Mutating a nanobody against a Cupriavidus EnvC family protein

The target is a murein hydrolase activator EnvC family protein from an unclassified Cupriavidus, possibly a single domain of it: SASRPPASSIRLQWPADGRVTAGFSPPASKGLSIAVPANGTVRAAAAGRAIHVGNLRGYGMLVIVKHSDDWLTVYGNLDQPLVTEGAQVSAGQDVGRMGASPSELHFEVRGNGKPVDPAAYLPSRG

The starting nanobody, numbered sequentially and not by an antibody scheme, is: QVQLVETGGGLVQPGGSLRLSCTASGFDIEDDAMTWYRQAPGKQRELVAVIDWKDQDGNYTDSVRGRFTISRDNTKNMVYLQMNSLKPEDTAVYYCNVILEDSWGQGTQVTVSS

Computed backbone of the complex, before any changes:
């Protein structure tokens, strides 16, 4: 698979402020695990449309946002979605909430259906 | 063993209709969001439709909205894509899958000839 998108690729914001507790290491991990405090909110990494909101085996409660024909982001292990399927979302808009205990957001970036390392599309964190 | 098999493709004139079927075996689709993707020659695979496990209406890419309908029959372990008002740009191999899975079957060829 391609290790880097073209120069006209997507630019993302971090979906949550916590530290990355596990990195991209396919096939074992197809995204990032990001620590989120109890009841913390999860934000859309870019503008798009919520094309799926619901439970999926292996991902728990999740939201998938389609940004273009080429790009999706996945927000898994949520306690509660904050958007409905079909809704337009803005970059930074709350799309989910984590549960009553501290937990980890599962965050994926999909380029043309394939998982890619989200770190390549997110801003640096000092 | 887990398998998804796509059928129902064929050659059709513009404006025609086809119904694609996807038969799942080795697992129950009841708890999964199911998708159709397509790949035209020389192009990358693209999402066409998704249907949630909770009886949600299908969600579609803009180019097919209003023309294609995804549906599921959990009793028969099948997913369908009804394609109406077909256009030459719909020509592609169509694939059924569980959402977010990146292993693919052979797909079914749809050819819309002007």

Every structure and every effect on binding described here comes from computational prediction, not measurement.

Does Asp57Gly+Gly58Lys, at two CDR2 positions with no lasting target contact, reduce the binder's predicted affinity? No, it raises it. Neither new residue holds on to the target, so contacts do not explain the gain. This variant becomes the template, the best design so far, on which further mutations are made.

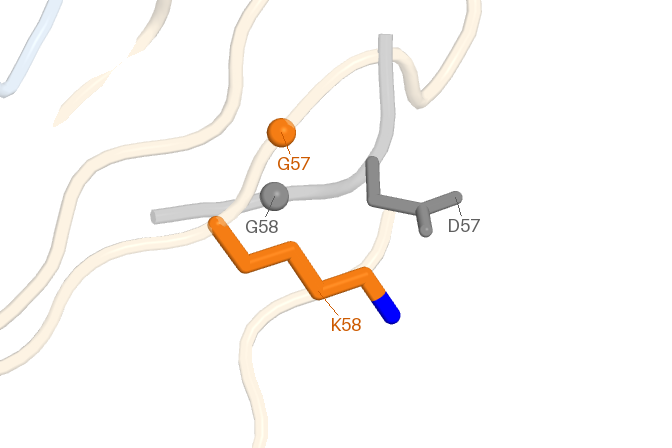
Asp57Gly+Gly58Lys, with old side chains gray and new ones orange; target residues, blue when drawn, are too distant to appear. In every panel, a dashed line is a polar contact in that particular model; some don't hold up in repeat predictions, and the text doesn't count them.

Binder Ala33 rests against target His52, while binder Leu100 nestles among target Leu56, Tyr59, Ile64, Val74 and Arg110, with a backbone hydrogen bond to that arginine. Does Ala33Gln+Leu100Asp undermine the template's modelled binding? Yes, severely. No reliable bound arrangement emerges. A charge in that largely hydrophobic pocket is a likely cause, though Gln33 may share the blame.

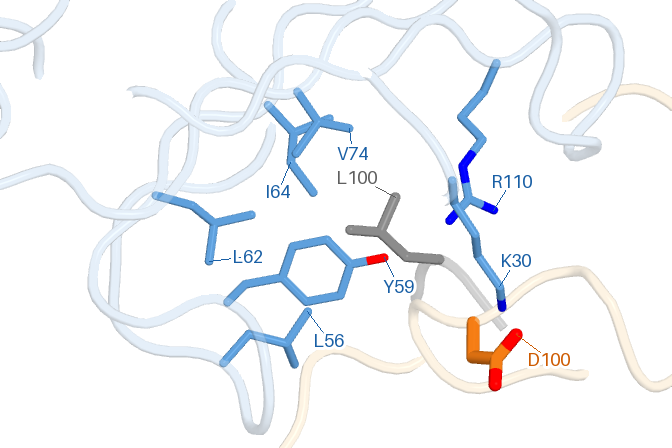
Leu100Asp overlaid on the earlier pose, near target Leu56, Tyr59, Ile64 and Arg110.

Binder Asp32 forms a salt bridge with target Arg57, and binder Asp52 hydrogen-bonds to target His52 beside the like-charged Glu85. Is Asp32Ser+Asp52Lys a weaker or stronger partner? Much weaker, the prediction suggests. The binder cannot be placed with confidence. Losing the salt bridge may matter, but the two mutations' effects cannot be separated.

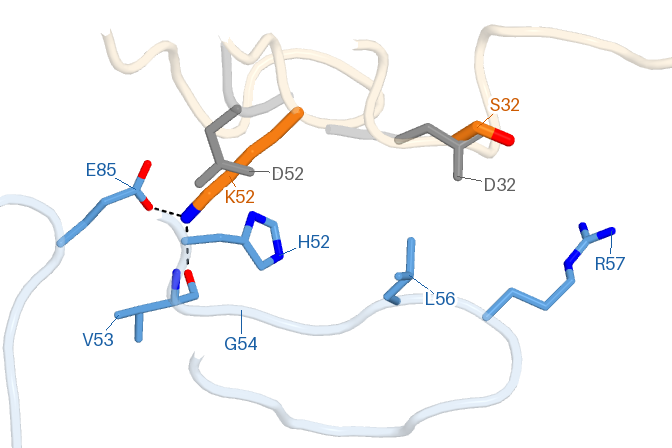
Asp32Ser+Asp52Lys, with target His52, Arg57 and Glu85.

Asp52Lys+Ile99Leu changes that same aspartate beside target His52 and Glu85, plus a CDR3 residue touching target Leu56 and Ile64. How does it compare with the template? It is predicted to bind comparably and is not kept. Lys52 forms a salt bridge with target Glu85 and a hydrogen bond to the backbone of target Val53, while Leu99 adds contact with target His52. Binder Asp62 also pairs with target Arg49, but binder Thr61 loses its bond to target Asp69. Gains and losses may cancel.

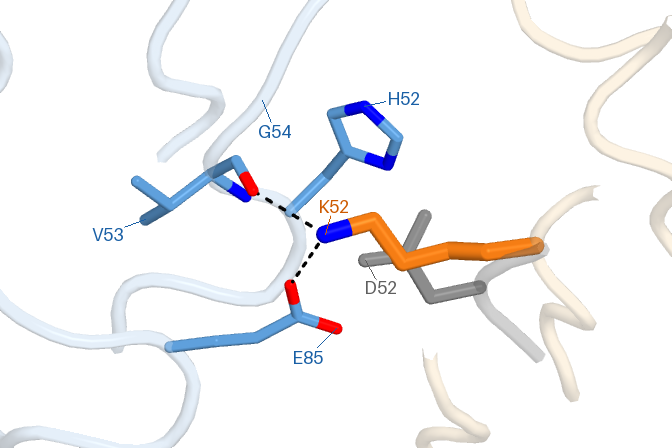
Asp52Lys, with target His52, Val53 and Glu85.

If we introduce Ala33Val in CDR1, where alanine touches target His52, should we expect the binder to improve? Yes, a large improvement is predicted, and this becomes the template. Val33 reaches both target His52 and Leu56. Binder Leu47 gains a backbone hydrogen bond with target Asp69, binder Asn59 bonds to target Lys66, and binder Trp104 meets target Gly113. Valine's extra methyl groups probably fill a gap and help seat the wider interface.

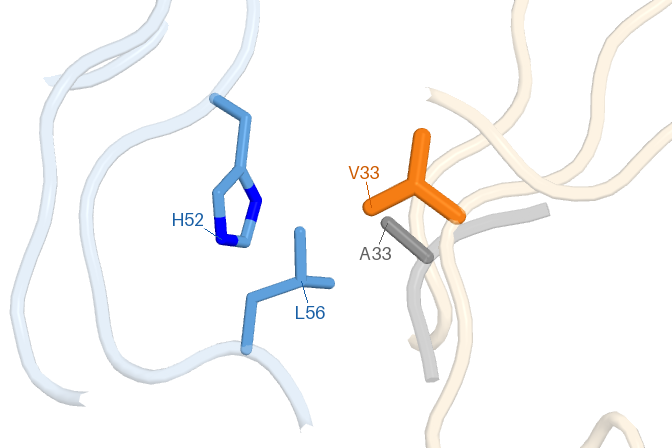
Ala33Val, with target His52 and Leu56.

Binder Ile99 lies against target Leu56 and Ile64, and its neighbor Leu100 against target Tyr59, Ile64, Val74 and Arg110. Which word fits the predicted binding of Ile99Val+Leu100Gln, stronger or weaker? Weaker, by far. No convincing complex forms in the model. Shortening one hydrophobic side chain and making the other polar probably loosens CDR3's grip.

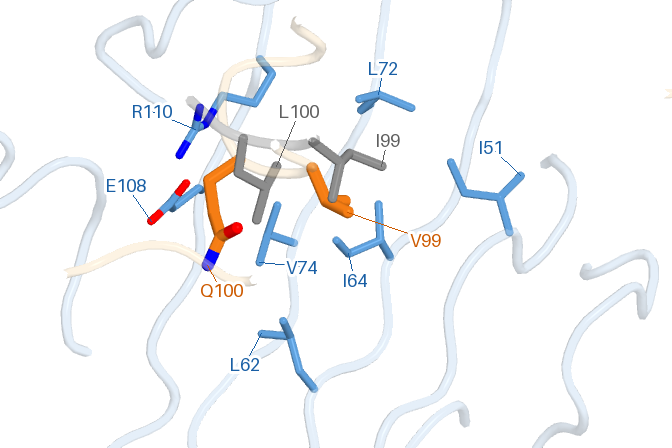
Ile99Val+Leu100Gln, with target Ile64, Leu72, Val74 and Arg110.

Does Leu100Gln alone, replacing the leucine in that same pocket, reduce predicted affinity? Yes, sharply. The binder again lacks a dependable placement, so this mutation suffices without Ile99Val. Glutamine is close to leucine in size, suggesting that the pocket needs hydrophobic character as well as bulk.

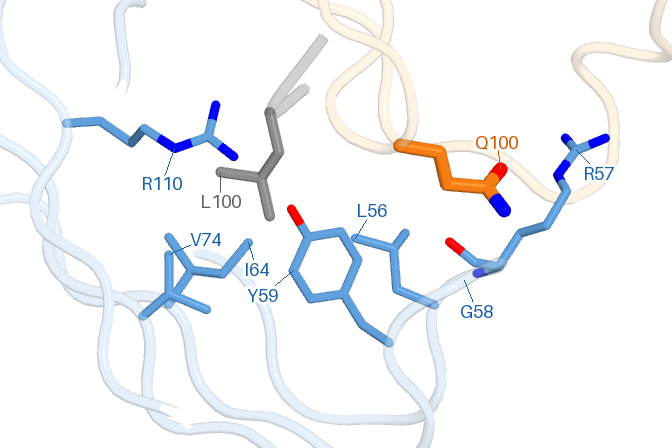
Leu100Gln overlaid on the earlier pose, near target Tyr59, Ile64, Val74 and Arg110.

Binder Gly57 only grazes target Glu85, whereas Leu100 fills the target's pocket. Does Gly57Ser+Leu100Gly undermine what the template does well? Yes, predicted binding falls steeply. The complex is too uncertain to assign contacts. Glycine would leave the pocket empty and make CDR3 more flexible, although the serine's part is unknown.

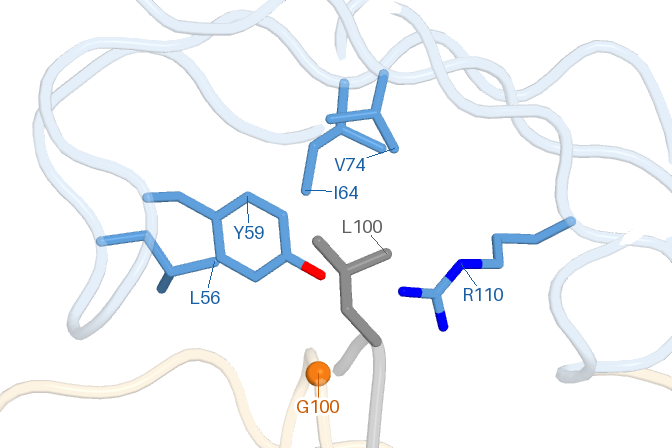
Leu100Gly overlaid on the earlier pose, near target Tyr59, Ile64, Val74 and Arg110.

Binder Phe27 and Val50 brush target Arg57 and Ile51, respectively. Is Phe27Ile+Val50Ile a weaker or stronger partner? Weaker, according to the model. Ile27 stays peripheral, and binder Arg45 gains a hydrogen bond to the backbone of target Asn112. Ile50 presses against target Ile51 while binder Asn59 loses that contact, so the larger side chain may simply displace a useful neighbor.

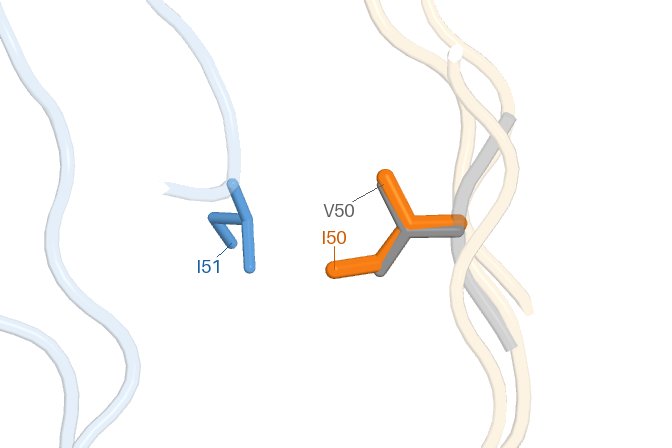
Val50Ile, with target Ile51.

Binder Asn59 leans on target Ile51 and hydrogen-bonds to target Lys66. Following Asn59Asp, how does the binder compare with the template? It is predicted to bind far worse. It docks differently, with Asp59 only skimming target Arg57. Although a negative charge might seem to suit the lysine, this site apparently prefers the neutral amide, which is easier to bury and can donate hydrogen bonds.

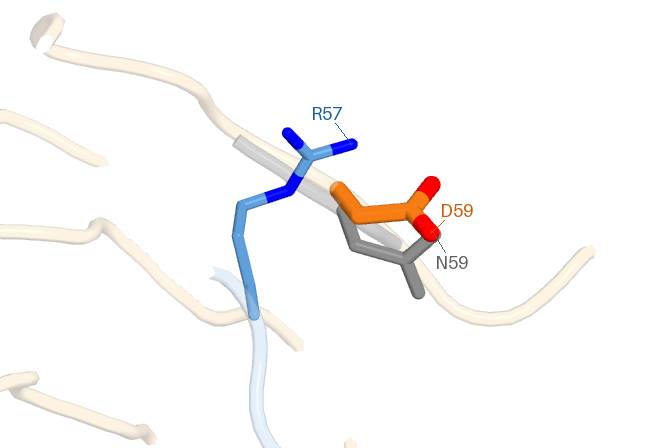
Asn59Asp near target Arg57, with the old binder overlaid on the new pose.

Binder Phe27 sits at the edge of target Arg57, and binder Trp53 lies against target His52. Should we expect Phe27Tyr+Trp53Leu to improve binding? Yes, a gain is predicted, and both mutations join the template. Tyr27 remains marginal, Leu53 lightly touches target His52, Asn55 and Leu56, and binder Ile99 loses contact with target Leu56. These contacts do not account for the gain, and neither mutation can be credited alone.

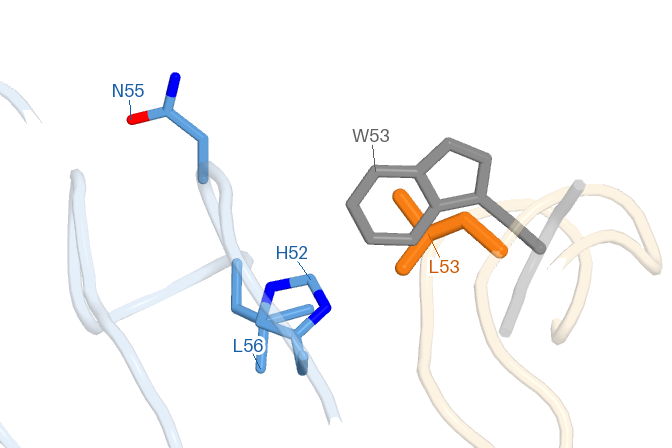
Trp53Leu, with target His52, Asn55 and Leu56.

Leu100Pro replaces the leucine held by target Tyr59, Ile64, Val74 and Arg110. Is predicted binding stronger or weaker? Much weaker. The binder shifts, with Pro100 meeting target Leu56 and Tyr59 and making backbone hydrogen bonds to target Lys30 and Arg110. It misses target Ile64 and Val74, and binder Ile99 leaves target Leu72. Proline's compact ring probably cannot reach as deeply as leucine.

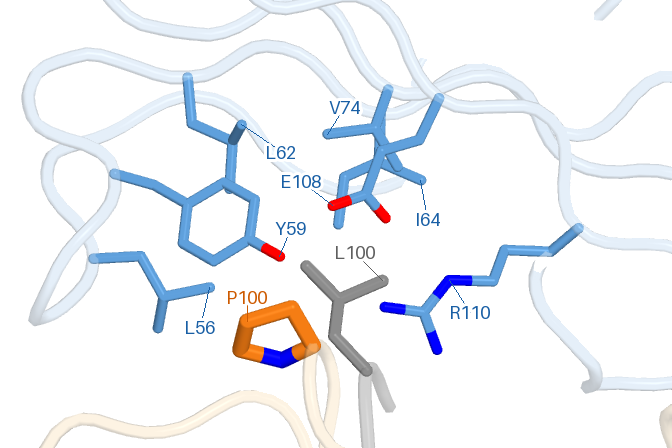
Leu100Pro, with target Leu56, Tyr59, Ile64, Val74 and Arg110.

Binder Ile99 touches target Ile64 and Leu72, next to Leu100 in its pocket. Does Ile99Tyr+Leu100Trp reduce predicted affinity? Yes, greatly. The model finds no trustworthy fit, perhaps because two aromatic side chains overfill a surface suited to smaller, branched ones.

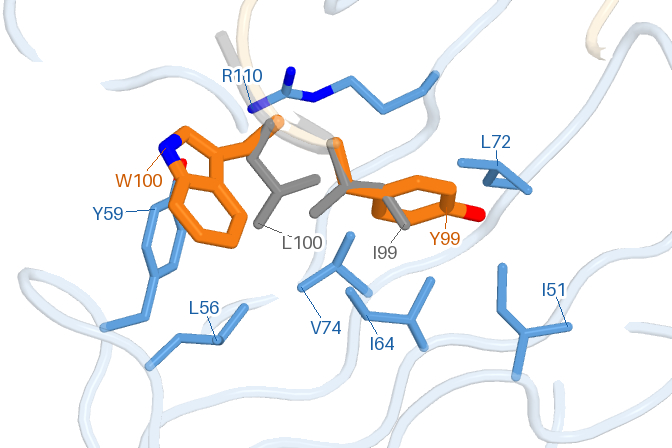
Ile99Tyr+Leu100Trp overlaid on the earlier pose, near target Tyr59, Ile64, Leu72 and Val74.

Binder Asp52 contacts target His52 and Glu85, hydrogen-bonding to the histidine. Does Asp52Lys alone undermine the template's modelled binding? Yes, it does. Lys52 keeps a hydrogen bond to the histidine and forms a salt bridge with the glutamate, while binder Ile99 and Leu100 gain contact with target Leu56. However, position 52 no longer fits closely against the histidine, and binder Val50 loses target Ile51. That lost packing may outweigh the better charge match.

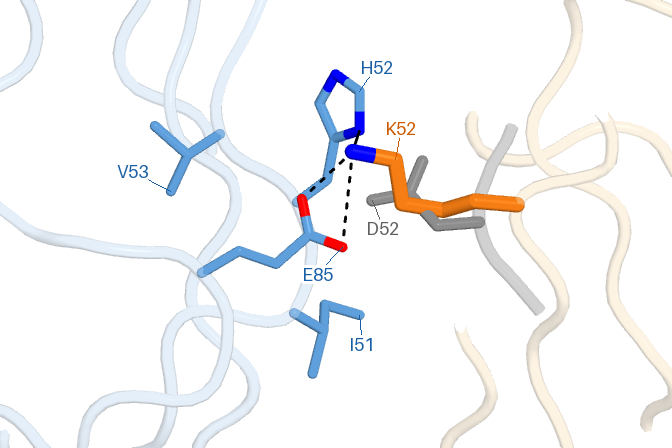
Asp52Lys, with target Ile51, His52 and Glu85.

Binder Asn59 engages target Ile51 and Lys66, while binder Glu101 hardly reaches target Arg110 and Gly113. If we introduce Asn59Ser+Glu101Ser, should binding improve? No, expect a large decline. The binder adopts another orientation, with Ser101 against target Gly113 and Ser59 lacking a stable partner. Losing the asparagine is a plausible cause, given Asn59Asp, but it is not isolated here.

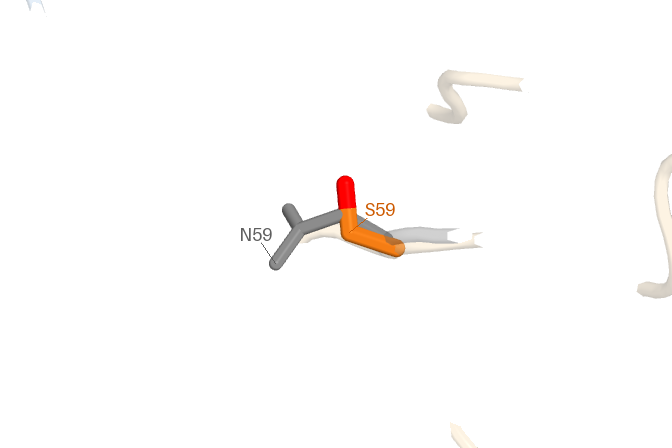
Asn59Ser, with the old binder overlaid on the new pose and no target residue near enough to draw.

Leu100Tyr changes the side chain lodged among target Tyr59, Ile64, Val74 and Arg110. Which describes its predicted binding, worse than the template or better? Far worse. No credible docking results. Tyrosine's long, flat ring and polar hydroxyl probably fit poorly where leucine sits.

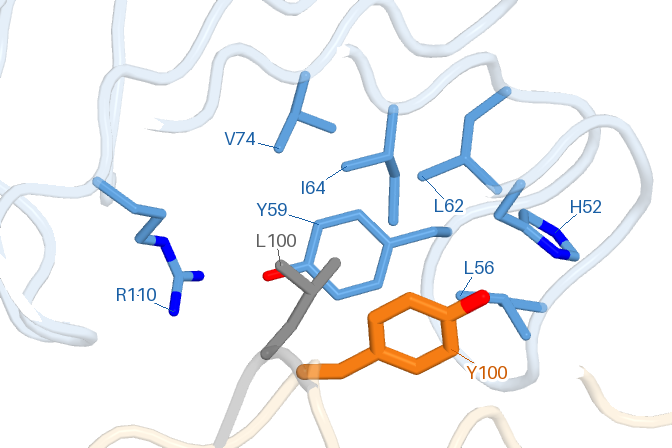
Leu100Tyr overlaid on the earlier pose, near target Tyr59, Ile64, Val74 and Arg110.

Binder Asp31 forms a salt bridge with target Arg57, and binder Asn59 links target Ile51 and Lys66. Should we expect Asp31Trp+Asn59Trp to improve the binder? No, a steep decline is predicted. Trp31 only brushes target Leu56 and Arg57, and Trp59 retains the isoleucine contact without the hydrogen bond to the lysine. Added bulk apparently cannot replace those polar interactions.

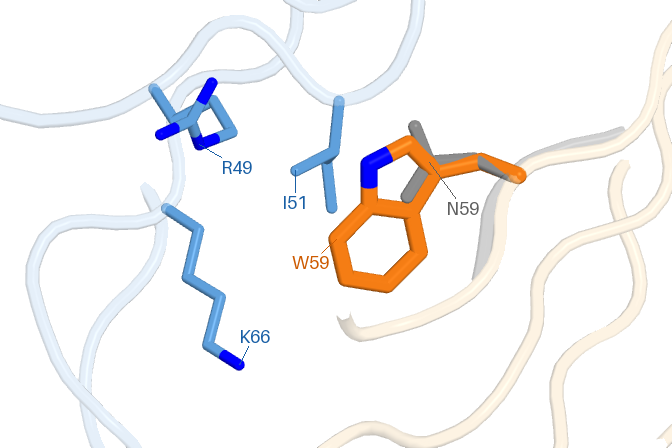
Asn59Trp near target Arg49, Ile51 and Lys66, with the old binder overlaid on the new pose.

Binder Asp28 makes only glancing contact with target Arg57. Is predicted binding stronger or weaker with Asp28Asn? Neither; it is about equal, and the template stays. Asn28 gains a backbone hydrogen bond to that arginine, which seems to add little.

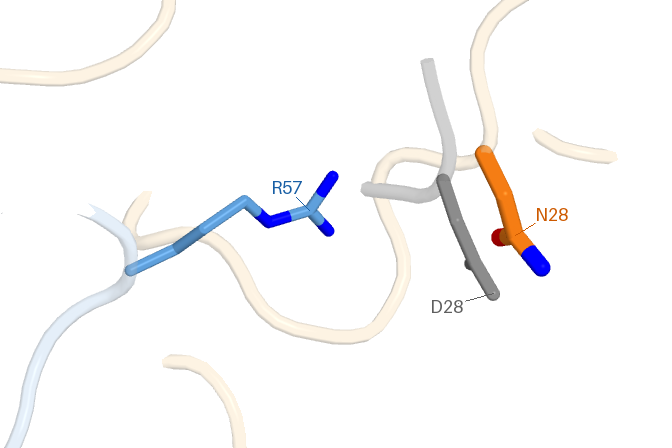
Asp28Asn, with target Arg57.

The best design carries Phe27Tyr+Ala33Val+Trp53Leu+Asp57Gly+Gly58Lys. Its interface is confidently modelled, and it is predicted to bind far better than the starting nanobody. Its sequence is: QVQLVETGGGLVQPGGSLRLSCTASGYDIEDDVMTWYRQAPGKQRELVAVIDLKDQGKNYTDSVRGRFTISRDNTKNMVYLQMNSLKPEDTAVYYCNVILEDSWGQGTQVTVSS

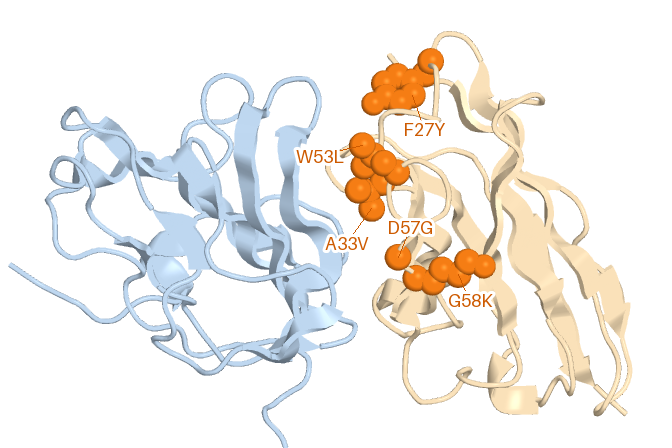
The final complex, with the target pale blue, the binder pale orange and the mutated side chains as orange spheres.

What does this target want from a binder? The predictions favor medium-sized, branched hydrophobic side chains against its strands: binder Leu100 among target Tyr59, Ile64, Val74 and Arg110, binder Ile99 on target Ile64 and Leu72, and binder Val33, the clearest single gain, on target His52 and Leu56. Around these they favor specific polar partners, with binder Asn59 bonding to target Lys66 and binder Asp52 to target His52. The best design also pairs binder Asp31 with target Arg57 and makes framework hydrogen bonds to target Lys66, Asp69 and Asn112.

The predictions disfavor every tested variant that replaces binder Leu100 or Asn59, whether with something smaller, larger or charged. They also caution against trading existing packing for a salt bridge, as with binder Lys52, since an attractive new contact need not improve the interface as a whole.